The surface at issue lay on a cyclic nucleotide-binding domain protein from Bacillota. It consisted mainly of β-strands and neighbouring loops, with a helix at one edge, and it mixed aromatic and aliphatic side chains with charged ones.

Target sequence: MKEIVEKDRLEYFFGEQQAHFRQRPPVIKLVEFEKGEILNDPLKPLDRFYILVRGSVSIYNLTEDGSIRYISKASSGTLLGDMEFSGAGNQSFYIEAAETVLCLAMPFRENLDILENDPVFLRFVLRQLAGKLSLSAVMTASAQTLEEKVLFFLGKIQTDHTISSVNQAFQALHCSRRQLQRVLKKLCDEGLIIKTGRGCYRLKE

The binder was a nanobody, a single antibody domain with three variable loops (CDR1, CDR2 and CDR3), numbered here sequentially rather than by an antibody scheme.

Starting sequence: QVQLQESGGGLVQAGGSLRLSCAASGSNISNNPAGWYRQAPGKQREFVAISLLERIQYAGSVKGRFTISRDNAKNTVYLQMNSLEPEDTAVYYCNVFRAGEHYWGQGTQVTVSA

In silico complex, binder last:
């Protein structure tokens, strides 16, 4: 992680996110993560907020059998540190830069007094937490068909409305690769999704 | 792109030891999940050990006998295998997870004779 010290760049990206604040945070920085850098380690609680403003991150966990459990991809507008801020503990997932990532960084120590009393920011935190909870609840619901889970995954969970890897998607959907491939073919044949490449699909609008 | 090269496999008698190495090139893997998997003939590939930052996990069947470690200066991951048993006979694969993708080496054969 390195700080981008150019004020014009900081102000540009803060301007894109300023609707989430009633008052400007007293201490805000623009930071860069290189591809493969870890933004969140479950063993080390965050001591700051990050708002993703460019690039994307992979969210995953290590299972007890050593597998990587891919959860999702997140991009611009995603808030990190919301769990730690709310007192709910720390993130239980690894978060890794999938490409070069830019974030607005707001350390808790210098910003909490203002941010805790900012109703616009608190609503933003609430939406972020609610979105994460909704993802978890839908992915664990056993009553939904795999077709319904795939359409929900594409429509509500994937910020770019795509599956970019079938191998990652079947793990997130808790199904076999073969089951997912059958459903993807069926949804393509029905005109609900479009195949955009090898193992790549997107939601038809 | 990450390229992985395993080495250190071979034939060893039961109770012996081997040290496997996985040298990575193309990218620094110090902060990425890196681990070892193995596949015996006619069986599915199974987890052996994984390292990510301060976290280390082992399969129950190898815990206490195998040790994963890293040399970040050499961009290399190691598996020290002690008290080897015939059931440990397999092709051992290195894996790195980076930027949403799994990278695999070509594997190194470990054969444990009775």

Every structure and outcome below was computed, and nothing was measured in a laboratory. The starting design could not be placed on the target with confidence. Each trial applied a mutation to the best design so far.

## Trial 1: position 32

With asparagine 32 changed to tryptophan in CDR1, the nanobody was predicted to bind less strongly than the starting design. A small polar amide had become a bulky aromatic ring. Neither version had a reliable placement on the target, so no contact could account for the decline, and Asn32 stayed.

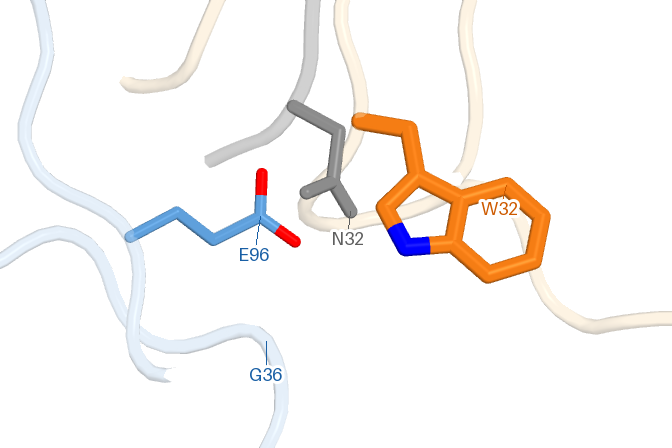
Asparagine 32 to tryptophan near target Gly36 and Glu96, with the old side chain in gray, the new one in orange and target residues in blue. In every panel, a dashed line is a polar contact in that particular model; the text goes by what most predictions agree on, which may be fewer bonds.

## Trial 2: position 98

After the CDR3 mutation of arginine 98 to lysine, predicted affinity stood below that of the best design so far. Lysine preserved the positive charge but offered fewer hydrogen-bond donors. The binding position remained uncertain, leaving the cause unknown, and the mutation was dropped.

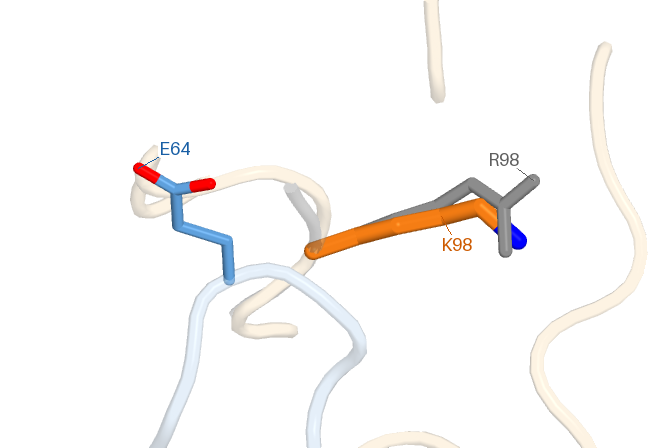
Arginine 98 to lysine near target Glu64, with the old binder overlaid on the new pose.

## Trial 3: position 100

When glycine 100 to lysine was introduced in CDR3, the modelled complex was weaker. The mutation added a long, charged side chain where there had been none. With no dependable structure to show a partner for that charge, the result went unexplained. Gly100 was retained.

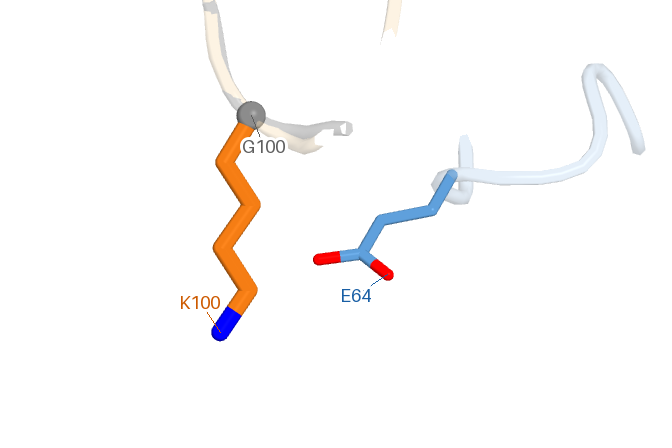
Glycine 100 to lysine near target Glu64, with the old binder superimposed on the new pose.

## Trial 4: position 52

The leucine 52 to tyrosine variant, in CDR2, was predicted to bind less strongly. Tyrosine is larger, flatter and more polar than leucine, but the models were too uncertain to show which difference mattered. The mutation was discarded.

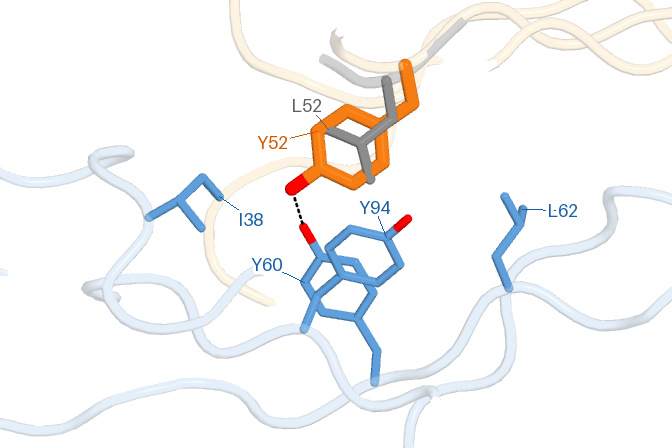
Leucine 52 to tyrosine, with target Ile38, Tyr60, Leu62 and Tyr94.

## Trial 5: position 97

Changing phenylalanine 97 to histidine in CDR3 left computed affinity below that of the best design so far. The smaller, more polar ring may have offered too little hydrophobic surface, although no trustworthy contacts were available to check this. Phe97 stayed.

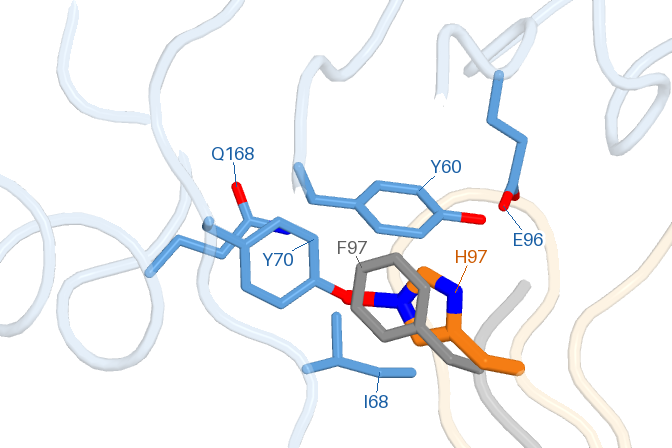
Phenylalanine 97 to histidine, with target Tyr60, Ile68, Tyr70, Glu96 and Gln168.

## Trial 6: position 100

With glycine 100 changed to valine, the predicted complex was weaker, and its arrangement was still unresolved. Both a charged and a hydrophobic replacement had now fared poorly. One possible reason was that CDR3 needed the backbone freedom or small size of glycine, which was again kept.

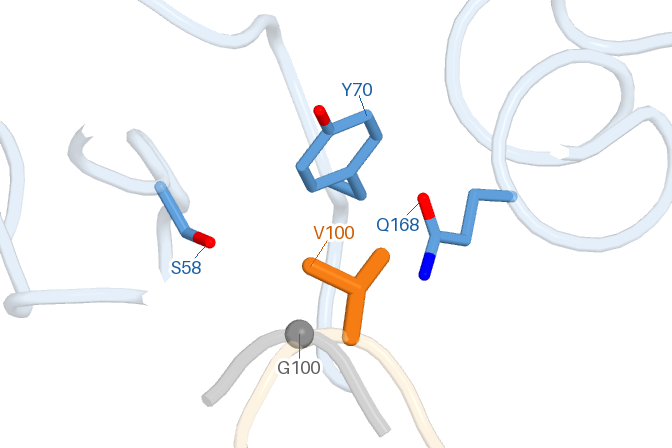
Glycine 100 to valine, with target Ser58, Tyr70 and Gln168.

## Trial 7: position 32

The asparagine 32 to tyrosine variant was expected to bind less strongly and was set aside. Like tryptophan, tyrosine put a large ring in place of a compact amide. The pair of results hinted that bulk was unwelcome here, though neither came with a reliable interface.

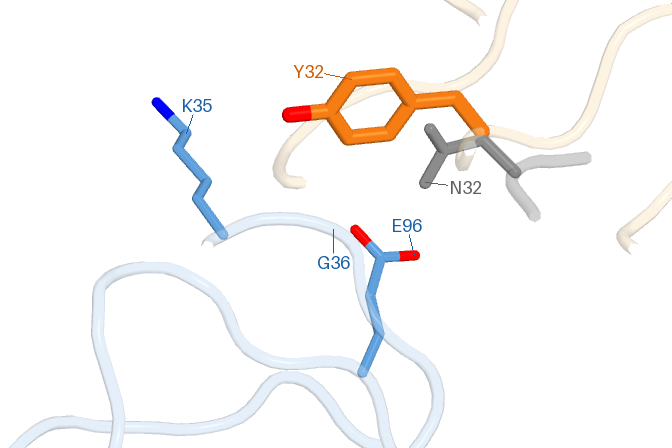
Asparagine 32 to tyrosine, with target Lys35, Gly36 and Glu96.

## Trial 8: position 101

Expected affinity after glutamate 101 to proline, in CDR3, fell below that of the best design so far. Proline removed a negative charge and restricted the backbone. The uncertain models could not separate these effects, and Glu101 remained.

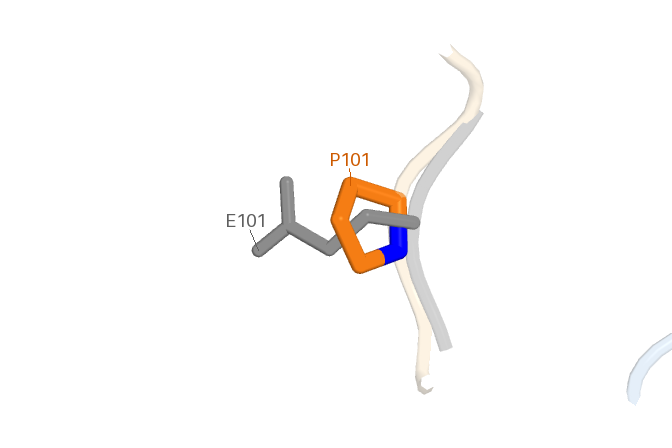
Glutamate 101 to proline, with no target residue near enough to be drawn.

## Trial 9: position 54

When glutamate 54 to tryptophan was introduced in CDR2, the computed complex was weaker. A carboxylate capable of pairing with a positive charge had given way to a large neutral ring. No particular lost contact could be identified without a settled binding position. The mutation was not kept.

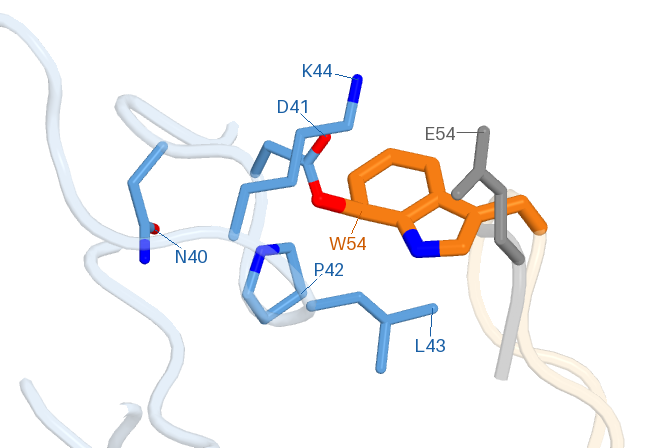
Glutamate 54 to tryptophan beside the target stretch from Asn40 to Lys44.

## Trial 10: position 97

The phenylalanine 97 to leucine variant was expected to bind less strongly, and it too lacked a convincing placement. Leucine preserved hydrophobicity without a ring, whereas histidine had preserved a ring with less hydrophobicity. The position may have needed both properties. The starting design remained the best so far.

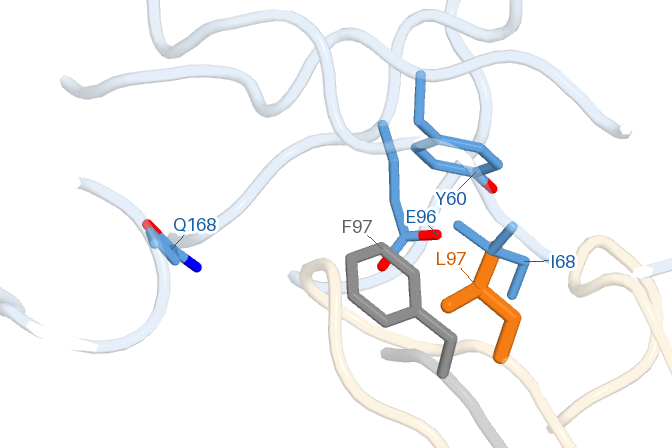
Phenylalanine 97 to leucine, with target Tyr60, Ile68, Glu96 and Gln168.

## Trial 11: position 98

After arginine 98 to phenylalanine, predicted affinity stood far above that of the best design so far. The nanobody now took up a well-defined position, with its Phe98 resting against target Lys35 and Gly36.

Glycine leaves the backbone exposed to a flat ring, and the hydrocarbon stem of lysine offers further packing surface. A positive binder residue might instead have been repelled by target Lys35, which would fit the poor showing of both arginine and lysine at position 98. Phe98 was carried forward.

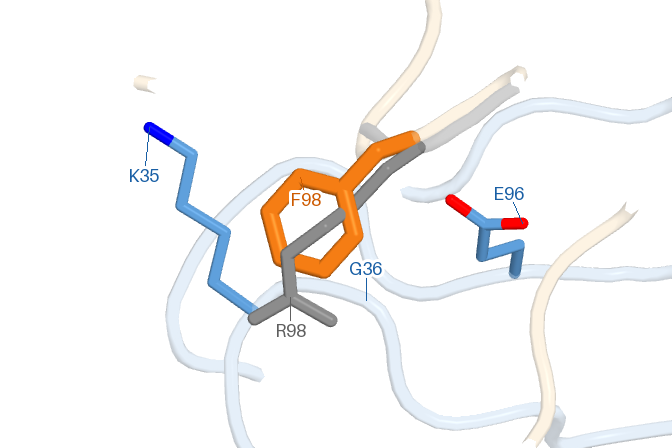
Arginine 98 to phenylalanine, with target Lys35, Gly36 and Glu96.

## Trial 12: position 55

When arginine 55 to methionine was introduced in CDR2, the modelled complex was much weaker. Arg55 had lain against target Leu43 and Leu62, whereas the methionine variant could no longer be placed with confidence.

Methionine ordinarily suits leucine neighbours, so those contacts did not explain the loss. Arginine's longer reach or its charge may have mattered. Arg55 was retained.

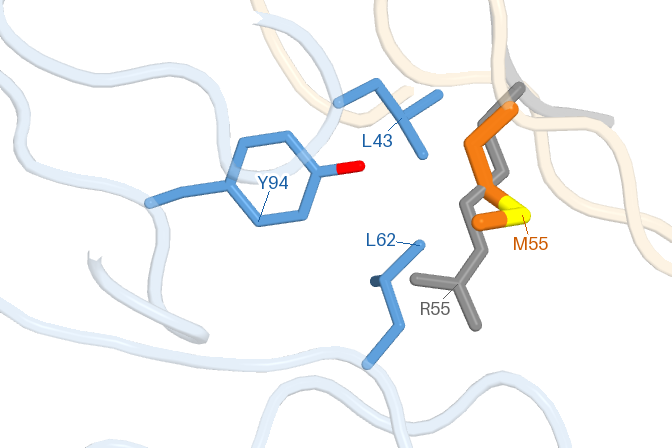
Arginine 55 to methionine, with target Leu43, Leu62 and Tyr94.

## Trial 13: position 52

The leucine 52 to isoleucine variant was predicted to bind more strongly. Leu52 had packed against target Tyr94, and Ile52 kept that contact while also reaching target Tyr60.

The two side chains are the same size, but isoleucine branches closer to the backbone, a shape that seemed to fit these rings better. The earlier tyrosine may have been too bulky, although it was tested before Phe98 was present. Ile52 joined Phe98 in the best design so far.

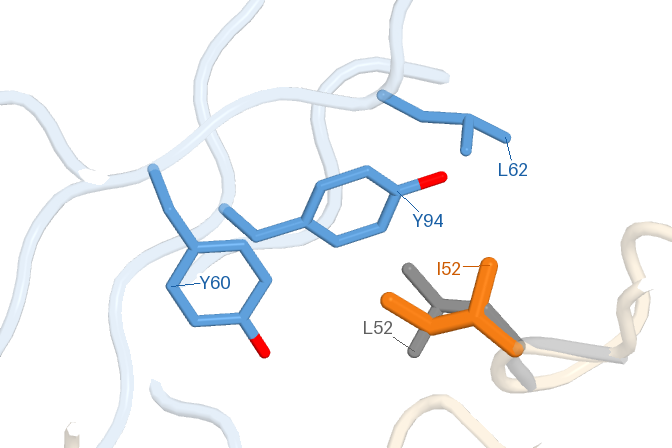
Leucine 52 to isoleucine, with target Tyr60, Leu62 and Tyr94 and the old binder overlaid on the new pose.

## Trial 14: position 33

Computed affinity after proline 33 to tyrosine, in CDR1, rose above that of the best design so far. Pro33 had touched target Tyr60 and Ile68. Tyr33 kept Ile68, exchanged Tyr60 for Leu62 and formed a hydrogen bond to the backbone of target Gly66.

Other contacts shifted too. Binder Tyr37 moved its hydrogen bond from the target's Gly66 backbone to Ser67, and binder Ile52 gained contact with target Ile38. Binder Asn32 lost a hydrogen bond to target Glu96, and binder Ile50 lost contact with target Leu62.

Tyrosine's combination of a ring and a hydroxyl plausibly suited hydrophobic side chains beside exposed backbone, though the wider rearrangement may also have contributed. Tyr33 was carried forward.

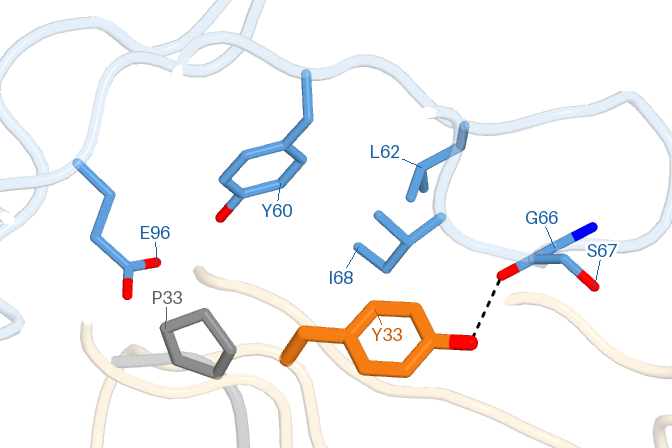
Proline 33 to tyrosine, with target Tyr60, Leu62, Gly66, Ser67, Ile68 and Glu96.

## Trial 15: position 53

With leucine 53 changed to isoleucine in CDR2, the predicted complex was about as tight as before. Both side chains lay against target Ile38, Asp41 and Tyr94. Unlike its neighbour at position 52, this site appeared indifferent to where the chain branched. Leu53 stayed.

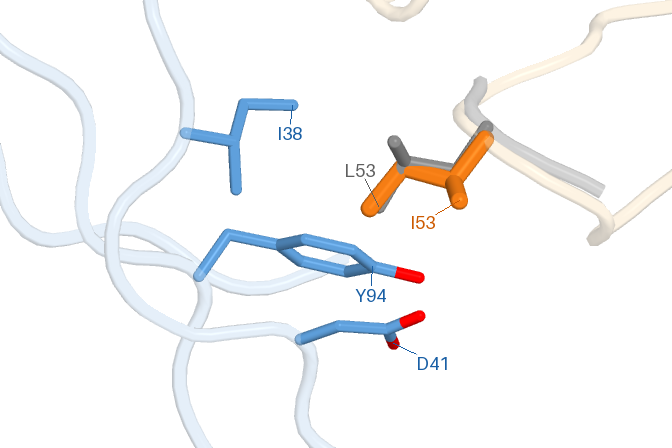
Leucine 53 to isoleucine, with target Ile38, Asp41 and Tyr94.

## The resulting design

The best design overall came from trial 14 and combined arginine 98 to phenylalanine, leucine 52 to isoleucine and proline 33 to tyrosine. Its interface was modelled with confidence, and it was predicted to bind far more strongly than the starting design.

Final sequence: QVQLQESGGGLVQAGGSLRLSCAASGSNISNNYAGWYRQAPGKQREFVAISILERIQYAGSVKGRFTISRDNAKNTVYLQMNSLEPEDTAVYYCNVFFAGEHYWGQGTQVTVSA

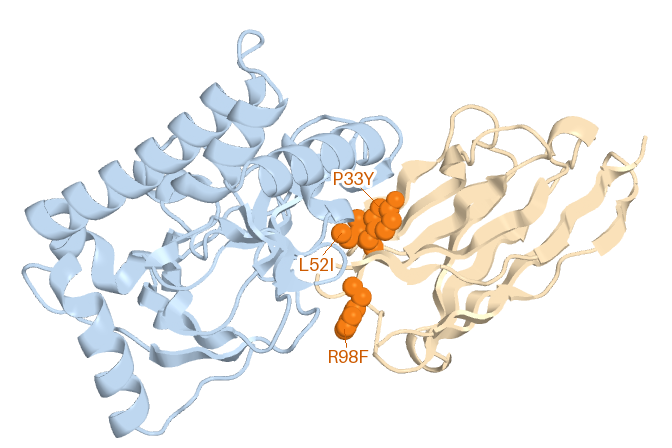
The whole final complex, with the target in pale blue, the binder in pale orange and side chains differing from the start as orange spheres.

## What the target asked of a binder

The predictions favored hydrophobic side chains of particular shapes. Binder position 98 did best with an uncharged aromatic ring against target Lys35 and Gly36. Position 52 favored isoleucine among target Ile38, Tyr60 and Tyr94, while position 53 accepted leucine or isoleucine. Position 33 favored tyrosine, which covered target Leu62 and Ile68 and bonded to the Gly66 backbone. Binder Phe97 lay against target Tyr60 and Ile68, and binder Arg55 against target Leu62.

Polar contacts completed the modelled interface. Binder Glu54 formed a salt bridge with target Lys44, binder Asn32 bonded to the backbone of target Gly36, and the backbone of binder Gly100 bonded to target Gln168.

The predictions argued most clearly against a positive charge at binder position 98 and methionine at 55. They also disfavored large rings at 32, 52 and 54, histidine or leucine at 97, lysine or valine at 100, and proline at 101. These latter warnings were less secure, because they came from designs whose position on the target was unresolved.